# Fitting a helical minibinder to ribosomal protein uL16c

The surface this binder covers is a stretch of strands and loops, bordered by a helix and dotted with aromatic rings, prolines and charged side chains. It belongs to uL16c, a protein of the chloroplast ribosome's large subunit. The binder has 80 residues and faces it with two helices.

Target sequence: MLSPKRTRFRKQHRGRMKGISSRGNHISFGKYALQALEPAWITSRQIEAGRRAMTRNARRGGKIWVRIFPDKPVTLRPAETRMGSGKGSPEYWVAVVKPGRILYEMGGVTENIARRAISLAASKMPKRTQFIIS

Starting binder: GSEEREAKREKRIQKALKKVRKEEAKDIKELRKIFEEEYAAALKKGGYDEAEAIYDEYLKIMKALMKKYAEKVKRAFAIP

A model of the two together, with the target as the first chain:
Amino acid sequence: MLSPKRTRFRKQHRGRMKGISSRGNHISFGKYALQALEPAWITSRQIEAGRRAMTRNARRGGKIWVRIFPDKPVTLRPAETRMGSGKGSPEYWVAVVKPGRILYEMGGVTENIARRAISLAASKMPKRTQFIIS
Amino acid sequence: GSEEREAKREKRIQKALKKVRKEEAKDIKELRKIFEEEYAAALKKGGYDEAEAIYDEYLKIMKALMKKYAEKVKRAFAIP
Repeated sequence: MLSPKRTRFRKQHRGRMKGISSRGNHISFGKYALQALEPAWITSRQIEAGRRAMTRNARRGGKIWVRIFPDKPVTLRPAETRMGSGKGSPEYWVAVVKPGRILYEMGGVTENIARRAISLAASKMPKRTQFIIS
Repeated sequence: GSEEREAKREKRIQKALKKVRKEEAKDIKELRKIFEEEYAAALKKGGYDEAEAIYDEYLKIMKALMKKYAEKVKRAFAIP
């Protein structure tokens, strides 16, 4: 049972260093991963497409970890529509990734299954990625 | 109206838009922090199903926030 009685002052500063660090470059949970090779804005739709591709190809017992969170809304100005103002609602959101960022992890499967599943996820990404093993 | 009246209206609109975008950024930052912490905690405990549900909830809430702020932007442009 966790004790929640520690102050958050240190976490406030450490959270910035850990929560927004560009060091999400190492496998943390699984044995296999998909790693970005180029800077990219990866849309939430692309993230979900990759997750679904991996899920469809994981065997019973396969685990998938999503390491990126789409937290940047991409909006259009309302004046881009013909007659209406206010038509520039957000169309999508993105995760901003730098080269080296781990996008997905996978475990509980054989290497052959992981390579197939992660290759399919790579095909959904907008930029170059690579398969890596812990 | 006058050019001065339109210039004042445009200033009100831009002030309102700046406020809306500032609020949006604050909400998104807070949401991301909360869910990132919960997602990592769930994974650390081996709760993969829990972590997946947390991530899906994050996406749902983000969609609602984007809709909320799209409406606020729309209202800012309707300022008389």

Every structure and binding change here is computed rather than measured. Each variant edits the incumbent, the best binder so far, and its edits carry forward only if it takes the incumbent's place.

## Around the target's aromatic patch

Binder Tyr39 hydrogen-bonds to the backbone of target Val66 and rests against Phe69. Is Tyr39Leu a gain-of-affinity edit in the model? No, it reduces predicted affinity. No reliable binding arrangement emerges, possibly because leucine has neither tyrosine's reach nor its hydroxyl.

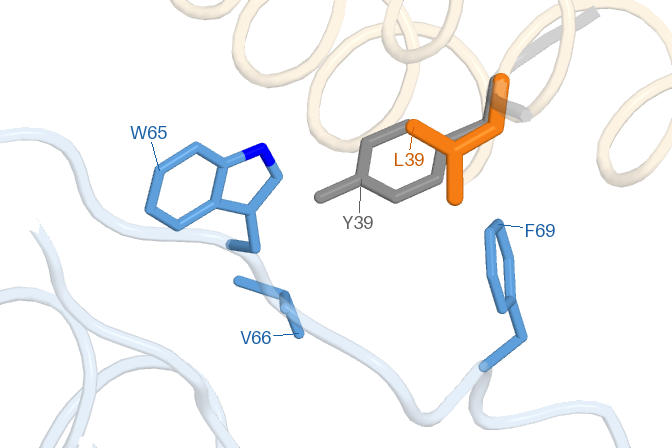
Tyr39Leu overlaid on the earlier pose, with the old side chain gray, the new one orange, and target Trp65, Val66 and Phe69 blue. In every panel, a dashed line is a polar contact in that particular model; some don't hold up in repeat predictions, and the text doesn't count them.

Binder Leu43 lies against target Phe29 and Trp65. Would you expect Leu43Glu to loosen the binder's hold? No, the predicted hold is about the same. The binder shifts, and glutamate touches both rings while hydrogen-bonding to Trp65, which may offset the cost of placing a charge there.

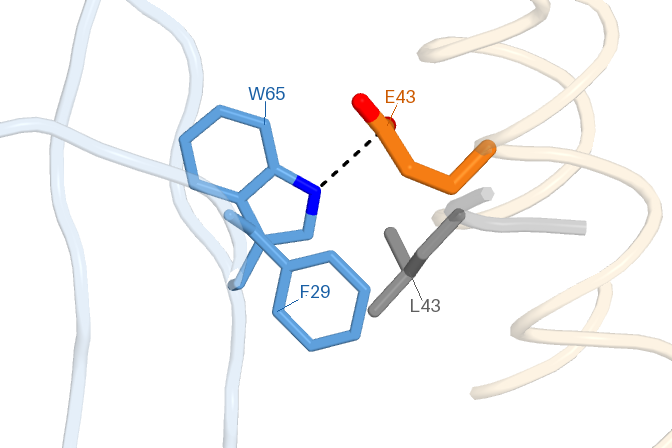
Leu43Glu beside target Phe29 and Trp65.

On the binder's second helix, Leu59 touches target Pro70. Which way does predicted affinity move with Leu59Val? Sharply upward, making this variant the incumbent. Valine has no steady contact, but the binder repositions: its Glu24 hydrogen-bonds to target Trp93, its Tyr55 meets target Arg51, and its Met62 reaches target Pro70. The benefit probably comes from this new seating.

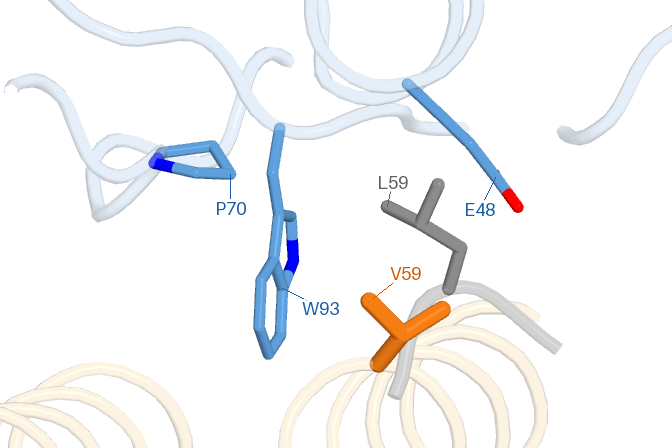
Leu59Val with target Glu48, Pro70 and Trp93.

Ala41, on the binder's first helix, has no lasting contact with the target. Does Ala41Lys bring a predicted gain in affinity? Yes, computed affinity improves, and Lys41 joins Val59 in the incumbent. Lysine finds no steady partner either. The effect may be indirect, since the pose shifts and binder Ile34 meets target Phe9.

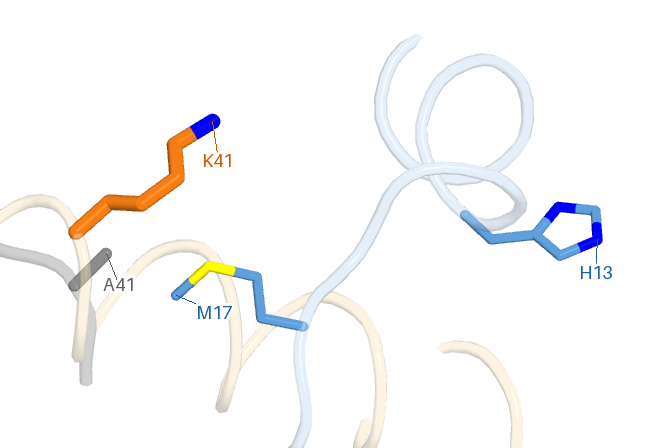
Ala41Lys with target His13 and Met17.

## The strand edge and the outlying loops

Binder Leu43 now touches target Phe29, while binder Phe77 meets target Thr75, Arg77 and Pro78. Binder Tyr48 lies along the target strand from Lys63 to Trp65, hydrogen-bonding to the Ile64 backbone. Would you expect Leu43Lys, Tyr48Arg and Phe77Trp together to loosen the hold? Yes, the predicted hold loosens greatly, with no dependable pose. New positive charges may suit this basic target poorly, but no single edit can be blamed.

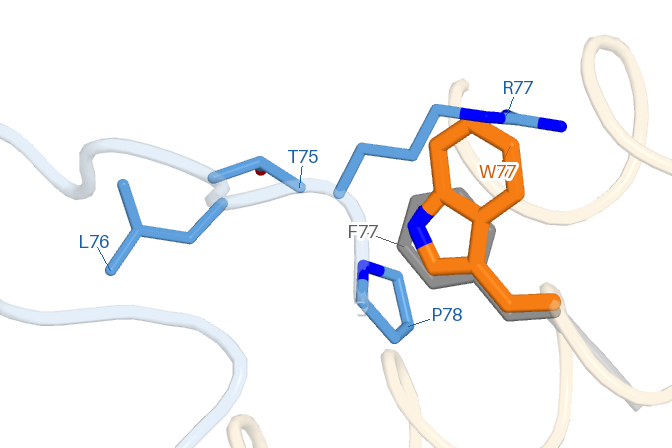
Phe77Trp overlaid on the earlier pose, with target Thr75, Leu76, Arg77 and Pro78.

With binder Leu43 still against target Phe29, where does predicted affinity go when Leu43Glu is made in this incumbent? Steeply downward. Glutamate again hydrogen-bonds to target Trp65, but the binder shifts and loses its contacts from position 43 to target Phe29 and from Ile34 to target Phe9. An edit that was neutral earlier seems to depend on how the binder sits.

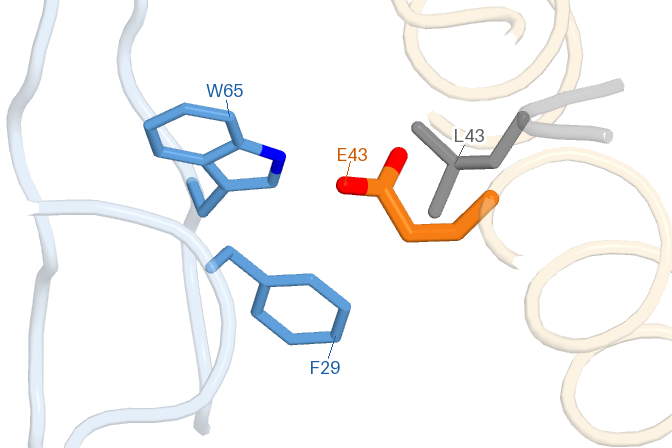
Leu43Glu with target Phe29 and Trp65.

Binder Val73 sits against Pro90 in a target loop. Is Val73Tyr predicted to gain affinity? No, computed affinity falls a long way. The model cannot place the binder with confidence, suggesting that a large ring does not fit where the compact valine does.

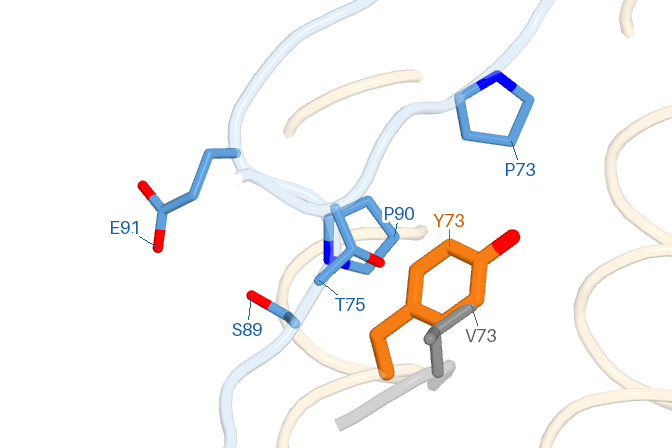
Val73Tyr among target Pro73, Thr75, Ser89, Pro90 and Glu91.

In the incumbent's pose, binder Tyr39 leans on target Trp65. Would you expect Tyr39Leu to weaken the hold here? Yes, the modelled hold weakens severely, again without a trustworthy pose. Leucine has now fallen short in two settings, so hydrophobicity alone appears insufficient at this position.

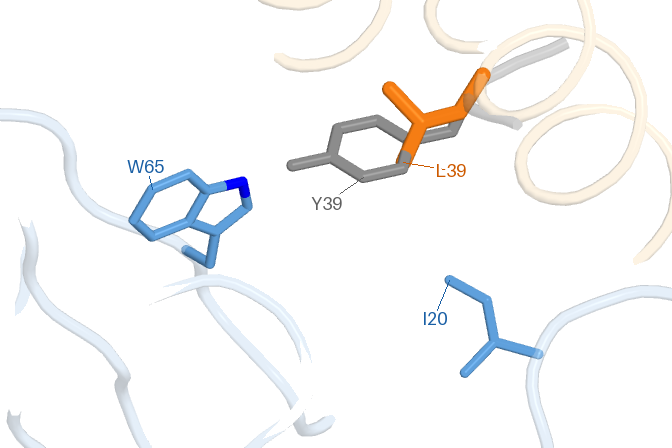
Tyr39Leu overlaid on the earlier pose, near target Ile20 and Trp65.

Binder Glu38 has no steady target partner. In which direction does Glu38Tyr move predicted affinity? Downward. Tyrosine finds no partner either. In the shifted pose, binder Arg21, Tyr55 and Lys74 gain contacts with target Thr75, Phe69 and Pro90 respectively, while binder Ile34 leaves target Phe9. These exchanges do not clearly explain the decline.

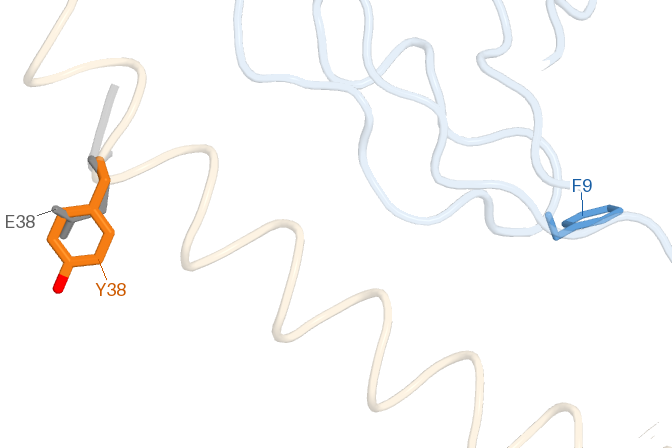
Glu38Tyr with target Phe9.

## Across the central face and out to its rim

Binder Leu31 touches target Phe69, binder Tyr48 follows the target's Lys63 to Trp65 strand, and binder Tyr55 meets target Arg51 and Val66. Do Leu31Met, Tyr48Phe and Tyr55Glu add up to a predicted affinity gain? No, computed affinity drops heavily, and the pose becomes uncertain. Losing the hydroxyl at 48 or trading a ring for a charge at 55 could each matter, but the three edits cannot be separated.

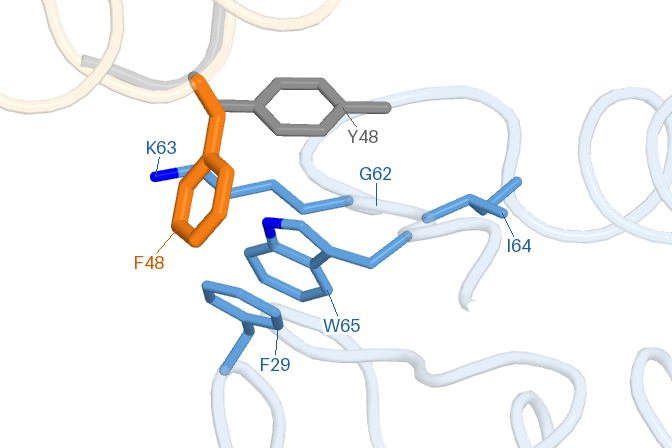
Tyr48Phe overlaid on the earlier pose, with target Phe29, Lys63, Ile64 and Trp65.

Binder Met62 nestles among target Ser44, Pro70 and Trp93. Would you expect Met62Trp to loosen the hold? Yes, the predicted hold is far looser. No convincing pose remains, perhaps because a rigid double ring crowds a space that a flexible chain can enter.

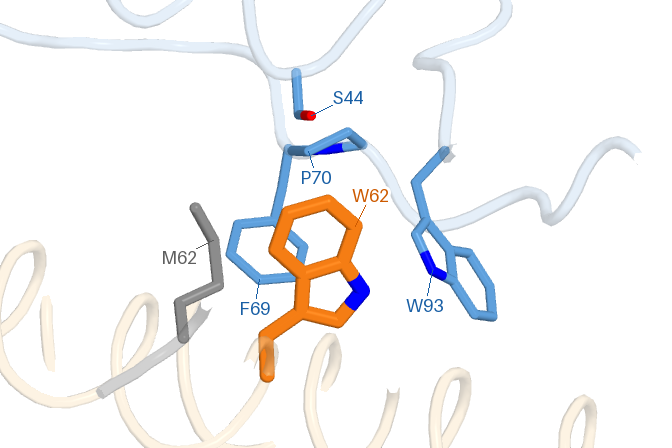
Met62Trp among target Ser44, Phe69, Pro70 and Trp93.

Binder Tyr48 combines contact along the target strand with a hydrogen bond to the backbone of target Ile64. Which way does predicted affinity move with Tyr48Trp? Far downward. Tryptophan still touches target Lys63 and Trp65 but loses Ile64, and the shifted binder's Ile34 leaves target Phe9. Aromatic bulk apparently cannot replace tyrosine's shape and hydrogen bond.

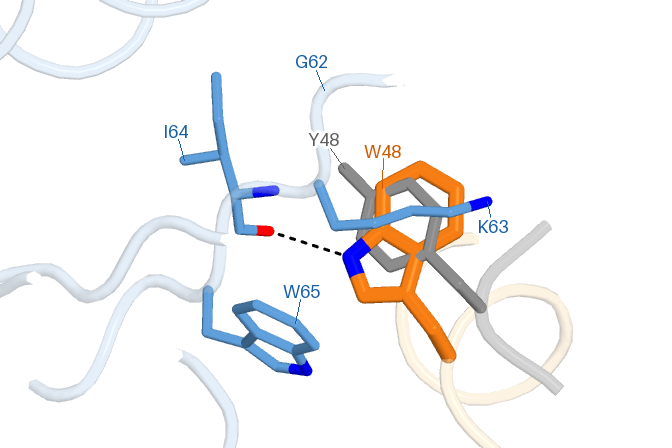
Tyr48Trp beside target Gly62, Lys63, Ile64 and Trp65.

Binder Ile13 only grazes target Arg77. Is Ile13Phe a gain-of-affinity edit in the model? No, it reduces predicted affinity. The ring makes the same marginal contact. Binder Arg21 gains a hydrogen bond to target Thr75, but binder Glu24 and Phe77 lose close packing against target Trp93 and Thr75 respectively, which may outweigh it.

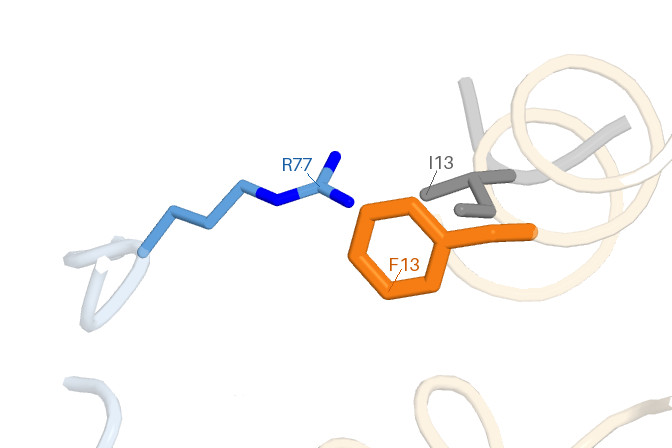
Ile13Phe near target Arg77.

## Around target Ser44 and Trp93

Binder Glu38 lacks a steady contact, binder Leu43 touches target Phe29, and binder Met66 rests on target Trp93. Would you expect Glu38Tyr, Leu43Glu and Met66Gln together to loosen the hold? No, the predicted hold tightens greatly, and all three enter the incumbent.

Binder Tyr38 now hydrogen-bonds to the backbone of target Val66, and binder Glu43 stays against target Phe29. Binder Gln66 keeps the contact with target Trp93 and adds a hydrogen bond to Ser44. As the pose shifts, binder Ile28, Leu31 and Phe35 gain contacts with target Phe69, Trp93 and Ile68 respectively. Salt bridges from binder Glu52 to target Arg51 and from binder Lys63 to target Glu48 disappear, as does the contact with target Phe9.

Two of these edits were harmful alone in the same incumbent. It is tempting to credit Met66Gln, but it has not been tested alone, so the gain belongs to the combination.

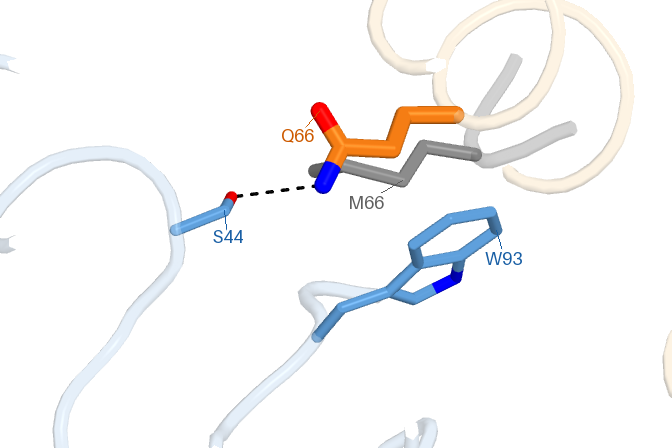
Met66Gln with target Ser44 and Trp93.

Binder Met62 still touches target Ser44, Pro70 and Trp93. Where does Met62Gln take predicted affinity? Essentially nowhere, so methionine stays. Glutamine keeps only the Trp93 contact. Given the earlier tryptophan result, a slim, flexible shape may matter more here than hydrophobicity.

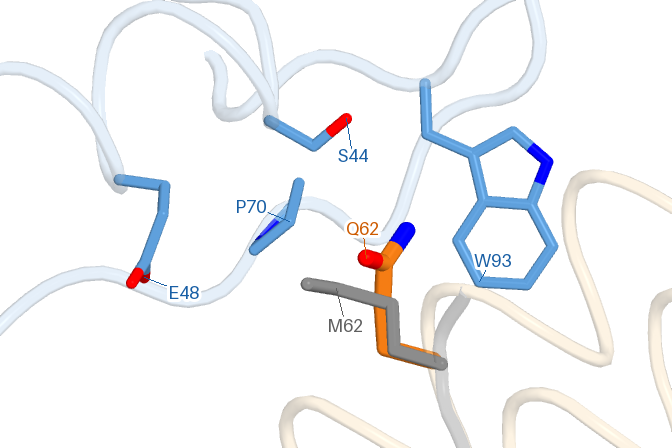
Met62Gln among target Ser44, Glu48, Pro70 and Trp93.

Binder Gln66 hydrogen-bonds to target Ser44 and lies against Trp93. Does Gln66Tyr improve predicted affinity? No, it causes a large computed loss, and the binder has no clear placement. Methionine and glutamine both fit here, so the ring may be too bulky or too rigid.

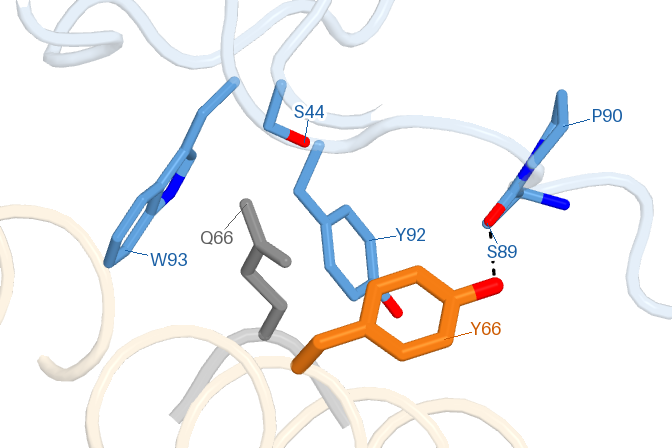
Gln66Tyr with target Ser44, Pro90, Tyr92 and Trp93.

## Along the flanks of the interface

Binder Arg21 just brushes target Thr75. Would you expect Arg21Tyr to loosen the hold? Yes, the modelled hold loosens drastically, leaving no reliable pose. So faint a contact does not explain so large a loss.

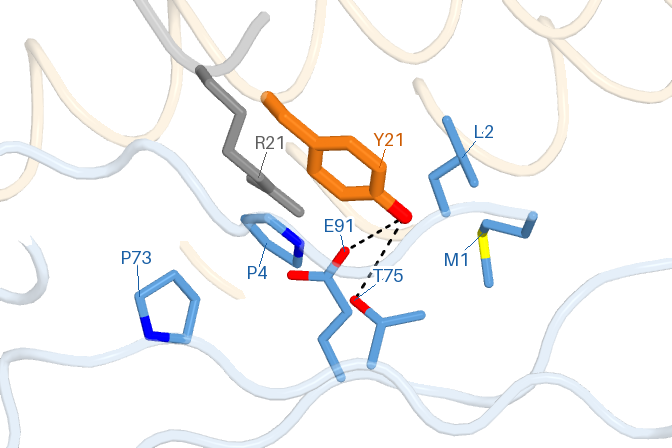
Arg21Tyr with target Pro4, Pro73, Thr75 and Glu91.

Binder Lys74 skims the target loop at Ser85, Gly86 and Pro90. Which way does predicted affinity move with Lys74Arg? It stays about level, and lysine remains. Arginine settles against target Pro90, but exchanging one long positive side chain for another seems to matter little.

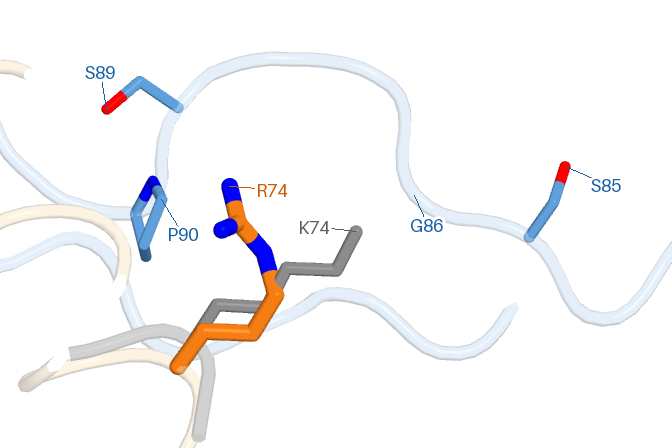
Lys74Arg beside target Ser85, Gly86, Ser89 and Pro90.

Binder Val59 lightly touches target Glu48. Is the reversal Val59Leu a predicted affinity gain? No, computed affinity is roughly unchanged, and valine stays. Leucine grazes target Arg51, while binder Tyr39 and Met62 lose contact with target Ile20 and Pro70 respectively. Valine's earlier advantage evidently depends on its setting, perhaps because the later edits now help determine the pose.

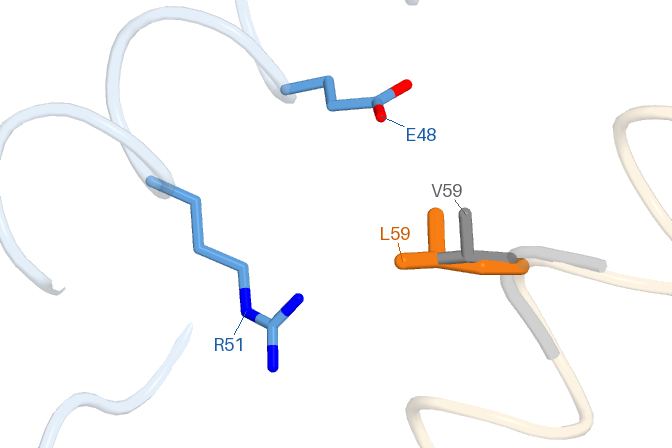
Val59Leu with target Glu48 and Arg51.

## The whole interface

The best design carries Glu38Tyr, Ala41Lys, Leu43Glu, Leu59Val and Met66Gln. It is predicted to bind far better than the starting binder, with a confidently modelled interface.

Final binder: GSEEREAKREKRIQKALKKVRKEEAKDIKELRKIFEEYYAKAEKKGGYDEAEAIYDEYVKIMKALQKKYAEKVKRAFAIP

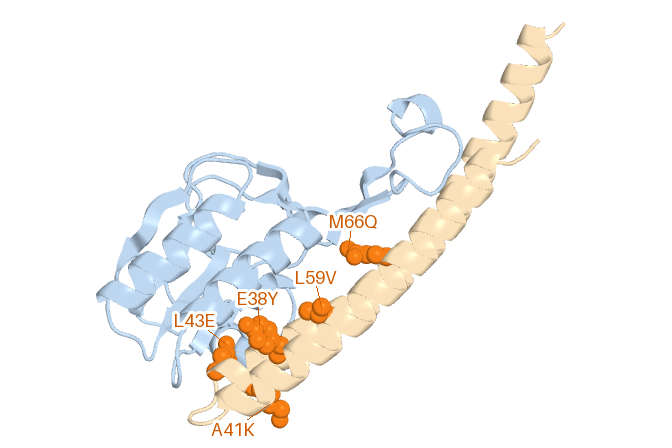
The final complex, with the target pale blue, the binder pale orange, and side chains that differ from the start as orange spheres.

The predictions favor tyrosines that can reach the target's backbone: binder Tyr38, Tyr39 and Tyr48 hydrogen-bond to target Val66, Arg67 and Ile64 respectively. Beside them, the hydrophobic binder residues Ile28, Leu31, Phe35, Tyr58 and Leu65 cover the target's Phe69 and Trp93 region. Binder Glu10, Arg32 and Asp56 form salt bridges with target Arg77, Asp71 and Arg51, though neither they nor those hydrophobic residues are tested individually.

Near target Trp93, the predictions favor slender, flexible side chains: methionine or glutamine at binder position 62, and glutamine at 66 in company with Tyr38 and Glu43. They also favor keeping the binder's compact Val73, along with Ile13, Arg21 and Lys41. In the final setting, binder position 59 accepts valine or leucine, and 74 accepts lysine or arginine.

They disfavor leucine at binder position 39, tryptophan at 48, and the aromatic replacements tried at 13, 21, 62, 66 and 73. They also caution against adding Tyr38 or Glu43 alone, since on this surface those side chains are favored only as part of a combination that reseats the binder.